Mutating a nanobody against a cyanobacterial DNA specificity protein

The target is a protein from Cyanobacteriota that contains a type I restriction modification DNA specificity domain, and the sequence used may be just one domain of it. The site is mainly a helical surface mixing polar and hydrophobic side chains.

Target sequence: MSYPVHPLQDVGESIFQGLSVSRYREKGGVSELIVNVKDLDSIYINQELETIEFSSTANIDRYRLRENDVVIAIRGSLLKSAVVTKTSQGGIAGQNVAIFRPKDVKIVSPGYIAVLMRSVWIKQTFLMLQQRSSTTLPSIRVSEIRSIKVPIPEMDIQNEIVQAFLLLEQYKSLSLEAIRTRENLIETFLAELLER

Starting nanobody (VHH): EVQLVESGGGLVQPGGSLRLSCAASGYDFGTYSMGWYRQAPGKGREFVAAILTLGFTFYADSVKGRFTISRDNSKNTVYLQMNSLRAEDTAVYYCAALDFYGSNKTYWGQGTQVTVSS

Here is the predicted structure of the unmutated complex.
Amino acid sequence: MSYPVHPLQDVGESIFQGLSVSRYREKGGVSELIVNVKDLDSIYINQELETIEFSSTANIDRYRLRENDVVIAIRGSLLKSAVVTKTSQGGIAGQNVAIFRPKDVKIVSPGYIAVLMRSVWIKQTFLMLQQRSSTTLPSIRVSEIRSIKVPIPEMDIQNEIVQAFLLLEQYKSLSLEAIRTRENLIETFLAELLER
Amino acid sequence: EVQLVESGGGLVQPGGSLRLSCAASGYDFGTYSMGWYRQAPGKGREFVAAILTLGFTFYADSVKGRFTISRDNSKNTVYLQMNSLRAEDTAVYYCAALDFYGSNKTYWGQGTQVTVSS
Repeated sequence: MSYPVHPLQDVGESIFQGLSVSRYREKGGVSELIVNVKDLDSIYINQELETIEFSSTANIDRYRLRENDVVIAIRGSLLKSAVVTKTSQGGIAGQNVAIFRPKDVKIVSPGYIAVLMRSVWIKQTFLMLQQRSSTTLPSIRVSEIRSIKVPIPEMDIQNEIVQAFLLLEQYKSLSLEAIRTRENLIETFLAELLER
Repeated sequence: EVQLVESGGGLVQPGGSLRLSCAASGYDFGTYSMGWYRQAPGKGREFVAAILTLGFTFYADSVKGRFTISRDNSKNTVYLQMNSLRAEDTAVYYCAALDFYGSNKTYWGQGTQVTVSS
């Protein structure tokens, strides 16, 4: 690897954990959209988001997502990450995610960071960090996210990597649909012969 | 406005070769990744090959080693060289211009038939 390597904190304007939703939830309060781990299946957050009501006196604006934020799962389904888009900006980040806010999207693509956070070498990094912990509830501290070192190649290479990822995700999706079709045929055959 | 026109399909014997071409117009060809997809009767469209803007190539496992994708930006054309053809390669082949940023927009050609039969 000949590209410069930087801690995420050096290329982020801020890196923070989302809000403990249960602490500030209030029936009849202000309705807000929430981003959590379940919303990170694609690397771009474009789907409809859950609404939760918050106390009107709660200071939740510090957890409000901006376009180009990268949302990273830190508990539960690790290795999920996604970019906040125009359709998902303004939502409130939940407690099971961390947020990486890029300093300059002309130098560091949010899509590129989202792809890297899903990589096998990040998984290996997290496993090494967990070996130093005695807890049975695996999670990643925000301080550990800040210290992750990433290569920062030229923007055209970052963009090529994002395109490759999206292409290969499409290929995976088409392959899984073919498998599901074969599995459904077997189940239909069994149902027709054995149950009717 | 965006047009992709495939050509080079036809009938070929097993073990034979074909070269598909896709002529592109109506956009800045060099800024899009290009791909080939295929669809056999009664089946879903499947990925065959892609070539990205910097020249990296990807192939479906079923065609790797037999098919080669290439592009000529001076002619606004993408090619698929298909060697060692098998009956299972019989399908309509579609050229695609791929834009995965934000819009997830894909432009499709009309397709060209490839039939592998003795």

All structures and binding effects here are computer predictions, not measurements. Numbering runs sequentially along each chain, without an antibody scheme, so any residue numbered above 118 is the target's.

At the start, the binder's CDR2 gathers around the target's Glu160, with Leu52, Leu54 and Phe56 packing against it and Thr53 hydrogen bonding to it. CDR1 and CDR3 meet the helix near Gln163, while framework residues Tyr37 and Phe47 lie along the stretch from Leu167 to Leu174. Each candidate carries one mutation of the incumbent, the best design so far, and is compared with it.

1. How would you describe the impact of S33P on binding? Positive, by prediction. In CDR1, Ser33 hydrogen bonds to the target's Gln163, whereas proline packs against it. The binder's Thr53 now also packs on Gln163 and supplies backbone and side-chain hydrogen bonds, although framework Asp61 loses its backbone bond to Tyr171. The glutamine thus keeps a polar partner while gaining a nonpolar neighbor, which may explain the improvement. S33P is carried forward.

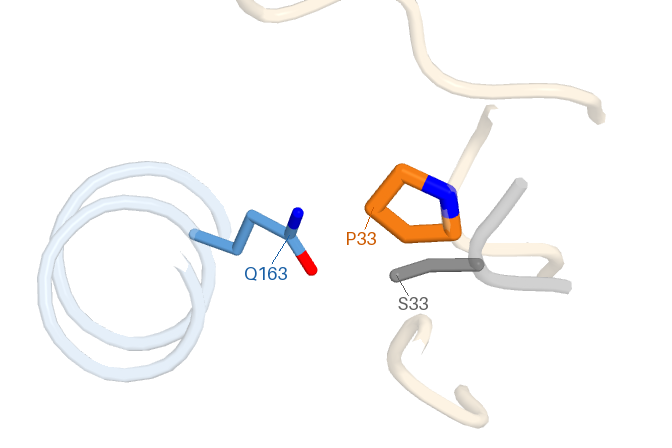
S33P beside the target's Gln163, with the old side chain in gray, the new one in orange and the target in blue. Here and below, any dashes link polar atoms that lie close in one sampled model; a bond that most other predictions lack is treated as absent in the text.

2. Does F100Y make the binder stick better? No, it is predicted to bind worse. Phe100 in CDR3 rests on the target's Gln163, Leu166 and Leu167, and tyrosine keeps the first two but loses Leu167. The added hydroxyl may shift the ring away from that leucine. The incumbent keeps Phe100.

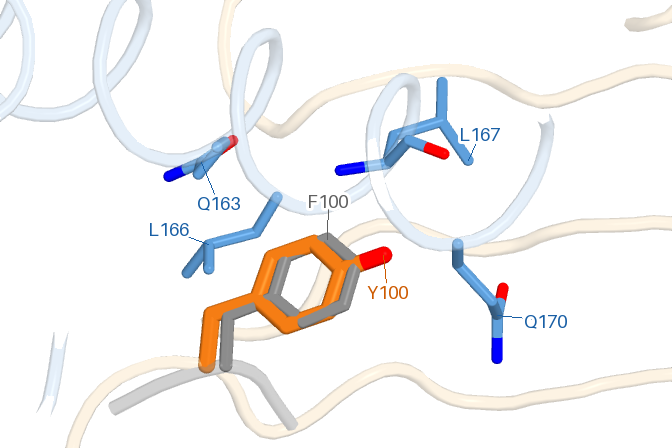
F100Y with the target's Gln163, Leu166, Leu167 and Gln170.

3. Would you estimate that P33Q improves, impairs or maintains binding? It is predicted to impair it severely. Glutamine in CDR1 still packs on the target's Gln163 and adds a hydrogen bond to its backbone. However, the binder's Phe58 loses Ala164 and Leu168, and CDR3 rearranges: Phe100 leaves Leu166 to Leu98 and reaches the target's Tyr44 and Asn159. The longer side chain may push the binder out of its earlier fit. Pro33 stays.

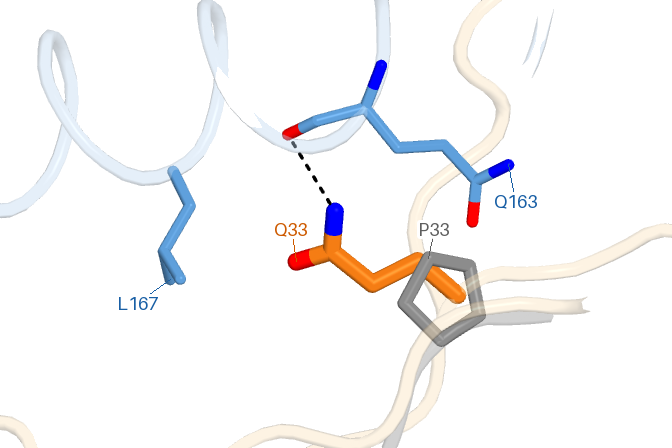
P33Q near the target's Gln163 and Leu167.

4. What impact does F100R have on binding? A negligible one, in the model. Arginine only grazes the target's Val162, Gln163 and Leu166, in place of phenylalanine's steady packing. Elsewhere, the binder's Phe56 gains Phe189 and Leu193, Tyr101 gains Asn159, and Phe58 loses Leu168. These gains and losses may roughly cancel, and the incumbent stands.

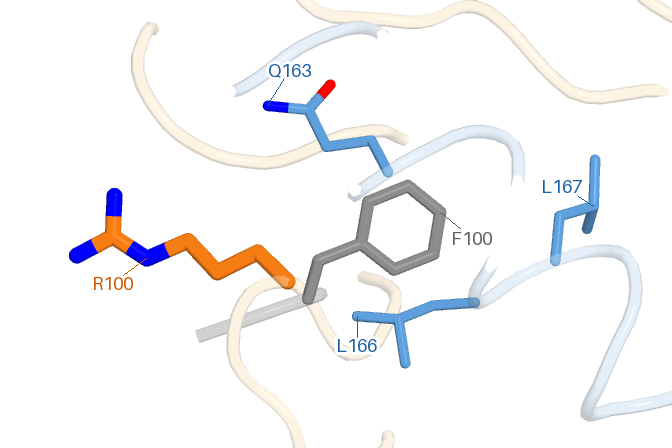
F100R facing the target's Gln163, Leu166 and Leu167.

5. Does L52Q give the binder a better hold? No, predicted binding is far worse. Leu52 in CDR2 nestles against the target's Glu160, Gln163 and Ala164. The glutamine candidate cannot be placed on the target with confidence, so its contacts are unknown. Plausibly, an amide is costly to bury where leucine provides a nonpolar surface. Leu52 is retained.

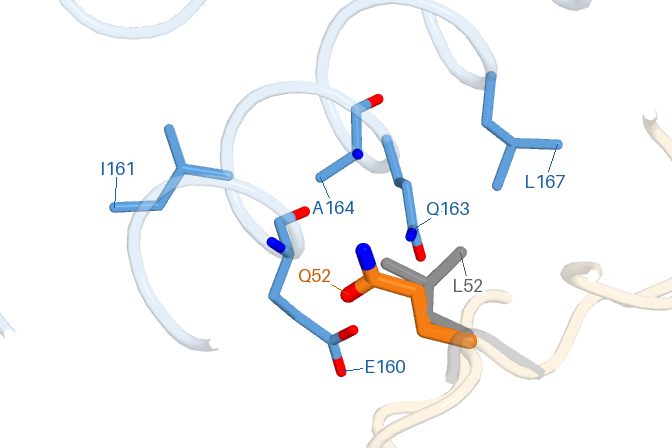
L52Q laid onto the earlier design's pose, with the target's Glu160, Ile161, Gln163, Ala164 and Leu167.

6. Is F100L likely to improve, impair or maintain binding? It is expected to impair it. Leucine touches the same target residues as phenylalanine: Gln163, Leu166 and Leu167. Yet the binder's Phe47 and Phe58 both lose Leu167, and Tyr37 stops packing on Gln170, while Phe56 gains Phe189. The cost seems to come from looser packing elsewhere along the helix. The mutation is dropped.

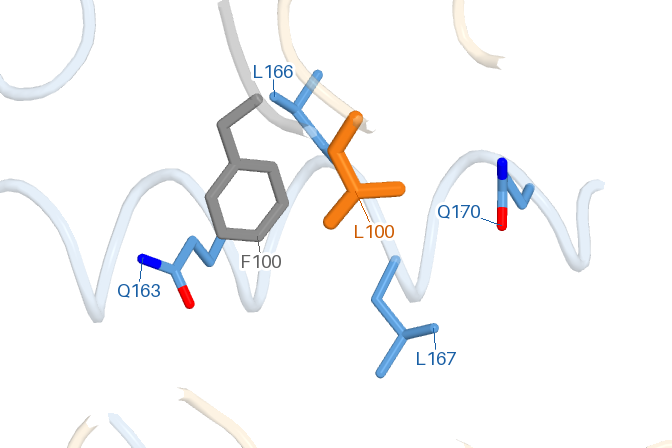
F100L alongside the target's Gln163, Leu166, Leu167 and Gln170.

7. How does Y101G affect binding? Favorably, according to the prediction. In the incumbent, Tyr101 of CDR3 only brushes the target's Asn159 and Gln163, and glycine makes no lasting contact. The contacts do not explain the gain, though shedding a bulky ring and freeing the backbone may help the loop settle. This candidate becomes the incumbent.

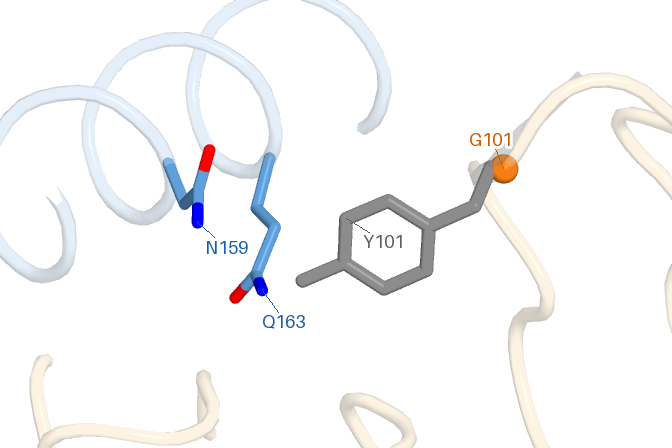
Y101G near the target's Asn159 and Gln163.

8. Does G102P help the binder stick? Yes, it improves predicted binding. Gly102 in CDR3 hardly reaches the target's Asn46, which lies in a loop. Proline makes a backbone hydrogen bond to Asn46 and packs on the target's Tyr44, which also gains a backbone hydrogen bond from the binder's Phe100. Proline's ring restricts the backbone and may hold CDR3 against this loop, extending the interface beyond the helix. G102P joins S33P and Y101G.

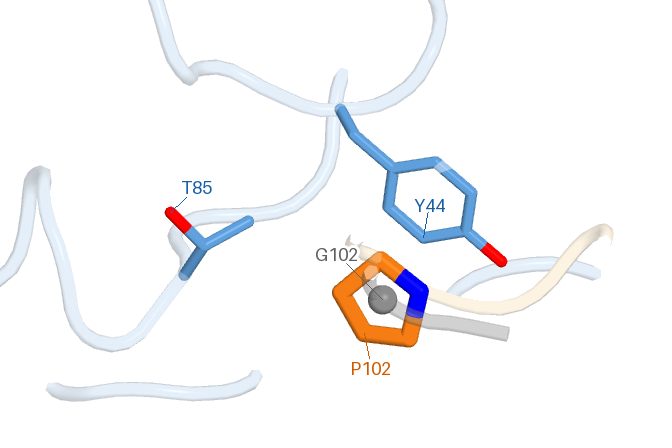
G102P with the target's Tyr44 and Thr85.

9. Should T31S improve, impair or maintain binding? It is predicted to maintain it. Neither threonine nor serine at this CDR1 position has a persistent contact with the target, so removing a methyl group presumably matters little. The incumbent keeps Thr31.

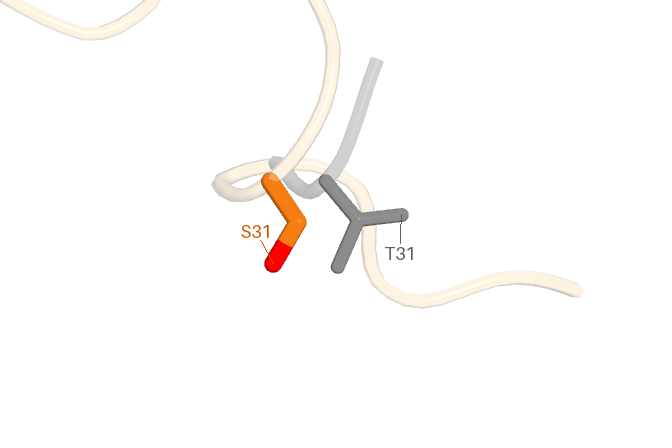
T31S, with no target residue close enough to be drawn.

10. How would you describe the effect of P33V on binding? Negative, as modelled. Valine packs on the target's Gln163 as proline does, but the incumbent's hydrogen bond from Thr106 in CDR3 to Gln170 disappears. A nonpolar contact alone seems insufficient here, suggesting that proline's shape or backbone constraint matters. Pro33 remains.

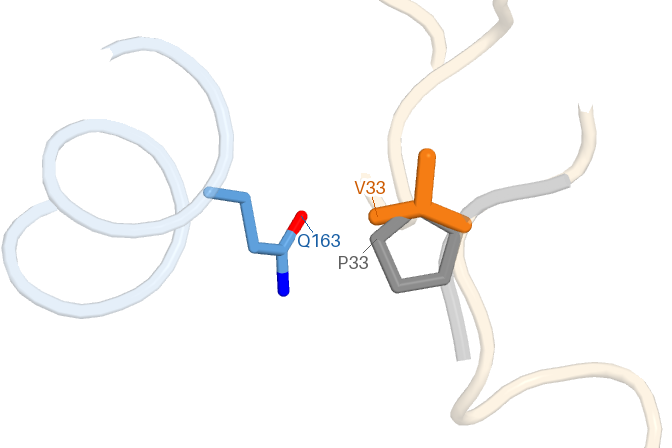
P33V beside the target's Gln163.

11. Does L52K make for a tighter binder? No, computed binding is worse. Lysine keeps the packing on the target's Glu160 and Gln163, trades Ala164 for Leu167, and forms a salt bridge with Glu160. Meanwhile, the binder's Thr53 loses its hydrogen bonds to Glu160, and Phe47 loses Leu167. The charge pair apparently cannot repay those losses, even with new packing by Phe58 and Asn104 on the target's Tyr171 and Tyr44, respectively. Leu52 stays.

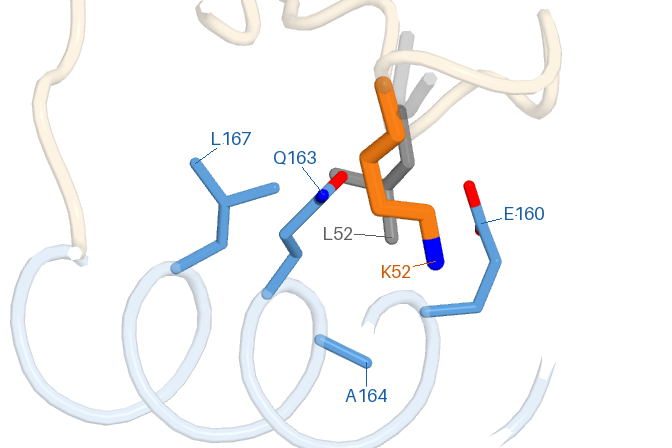
L52K among the target's Glu160, Gln163, Ala164 and Leu167.

12. Would you expect L52N to improve, impair or maintain binding? The prediction is a large impairment. No reliable pose emerges to compare with leucine's packing on the target's Glu160, Gln163 and Ala164. Asparagine is near leucine in size but polar, so this result, with those for glutamine and lysine, suggests a need for a hydrophobic side chain. The incumbent is unchanged.

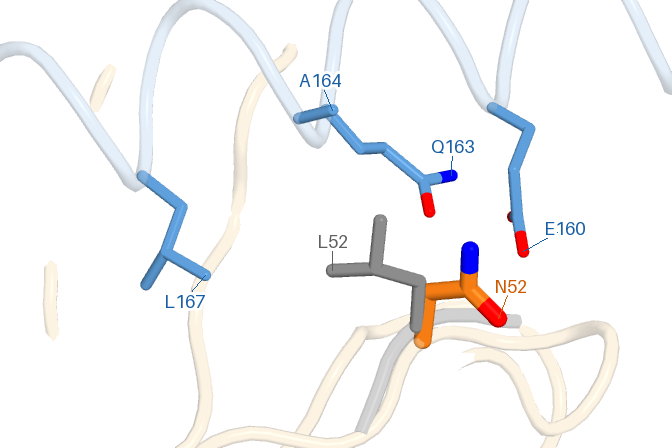
L52N laid onto the earlier design's pose, with the target's Glu160, Gln163, Ala164 and Leu167.

13. What is the impact of F100Y now that CDR3 carries Gly101 and Pro102? Negligible, by prediction. Tyrosine preserves the backbone hydrogen bond to the target's Tyr44 and the packing on Gln163, but exchanges Leu166 and Leu167 for Asn159 and Val162. The binder's Asn104 picks up Leu166. The altered loop may accommodate a mutation that is unfavorable in candidate 2, but Phe100 is kept.

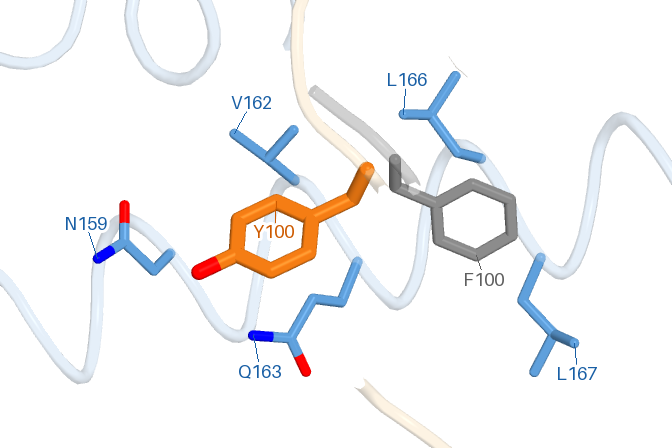
F100Y with the target's Asn159, Val162, Gln163, Leu166 and Leu167.

14. Does L98Y strengthen the binder's grip? No, it is predicted to weaken it. Leu98 in CDR3 only skims the target's Leu167 and Gln170. Tyrosine packs against both, but the binder's Tyr37 loses its own packing on Gln170. The larger ring may be crowding out a useful framework contact. The mutation is set aside.

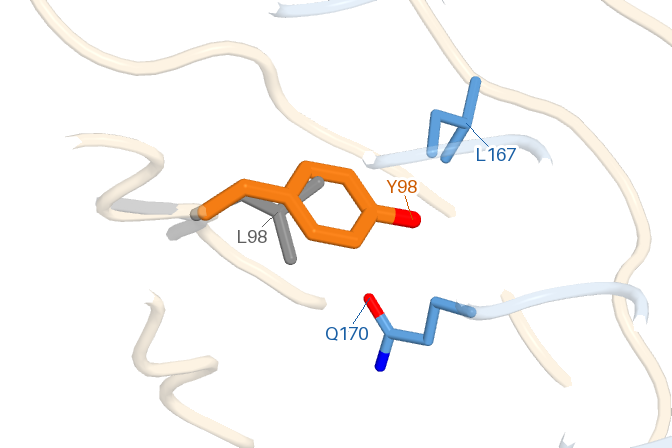
L98Y facing the target's Leu167 and Gln170.

15. Does T31D improve, impair or maintain binding? It maintains it, in the model. Like threonine, aspartate at this CDR1 position forms no stable contact with the target, so its negative charge appears to have no partner there. Thr31 stays.

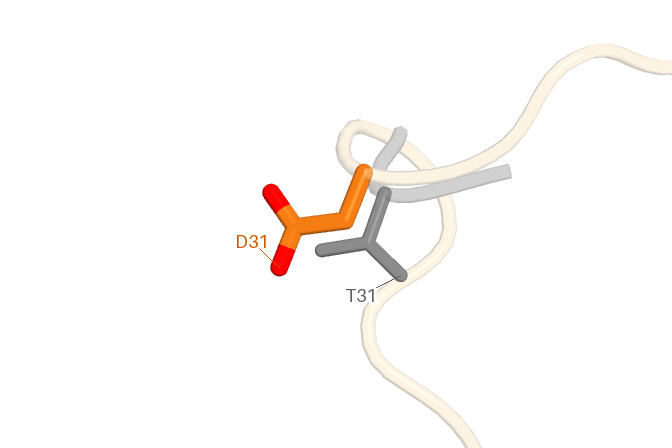
T31D, with no target residue near enough to appear.

16. How would you rate the impact of P33S, which restores the starting residue? Negative, as computed. Serine regains its hydrogen bond to the target's Gln163 in place of proline's packing. However, the binder's Thr53 loses its backbone bond and packing there, and Phe100 loses its backbone bond to the target's Tyr44. This supports the idea that proline helps position other residues, and the incumbent keeps it.

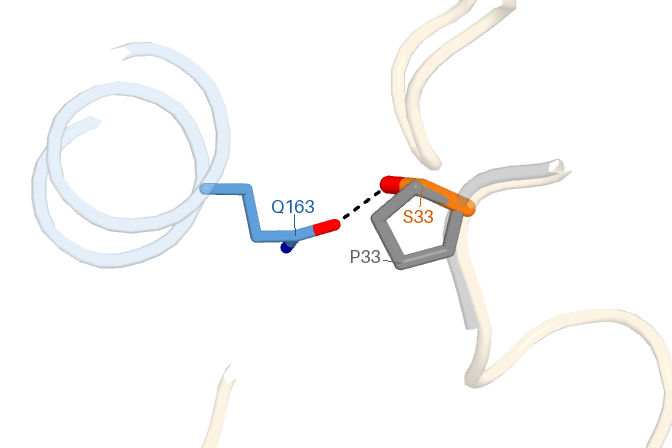
P33S next to the target's Gln163.

17. Does F58V make the binder stick better to the target? No, predicted binding stays roughly where it is. Phe58 in CDR2 spans the target's Ala164, Leu167 and Leu168, while valine reaches only Leu167. A smaller hydrophobic side chain that keeps this contact may be enough. The incumbent retains Phe58.

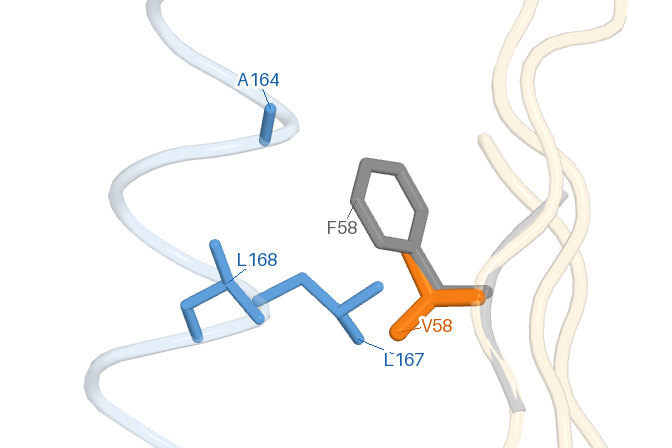
F58V with the target's Ala164, Leu167 and Leu168.

The best design overall is candidate 8, which combines S33P, Y101G and G102P. It is predicted to bind far better than the starting nanobody, and its interface is modelled with confidence.

Final sequence: EVQLVESGGGLVQPGGSLRLSCAASGYDFGTYPMGWYRQAPGKGREFVAAILTLGFTFYADSVKGRFTISRDNSKNTVYLQMNSLRAEDTAVYYCAALDFGPSNKTYWGQGTQVTVSS

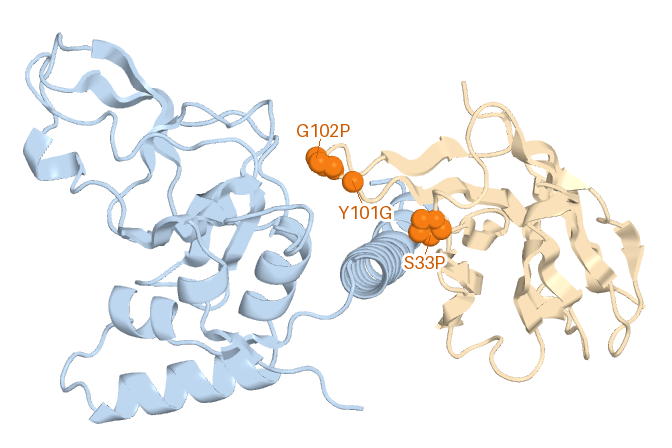
The whole final complex, with the target in pale blue, the binder in pale orange and the side chains that differ from the start as orange spheres.

What does this target want from a binder? The predictions favor nonpolar packing along its helix, with hydrogen bonds to Glu160, Gln163 and Gln170. On the binder, the clearest preferences are for rigid, compact Pro33 and hydrophobic Leu52, while polar Thr53 bonds to both Glu160 and Gln163. Leu54 and Phe56 cover Glu160, Phe47 and Ala50 cover Leu167, and Tyr37 and Thr106 bond to Gln170, although neither these positions nor Thr53 are tested by mutation.

In CDR3, the predictions favor Gly101 followed by Pro102, which engages the target's Tyr44 and Asn46. Nothing tried beats the binder's Phe100, but no simple rule applies there, since arginine is tolerated, leucine is not, and tyrosine depends on the surrounding loop. Binder position 58 accepts valine, and position 31 accepts serine or aspartate.

The predictions argue against polar or charged residues at binder position 52, replacing the proline at 33, and a bulky tyrosine at 98. A new salt bridge, hydrogen bond or packing contact can be a poor trade when it costs the contacts that other residues already make.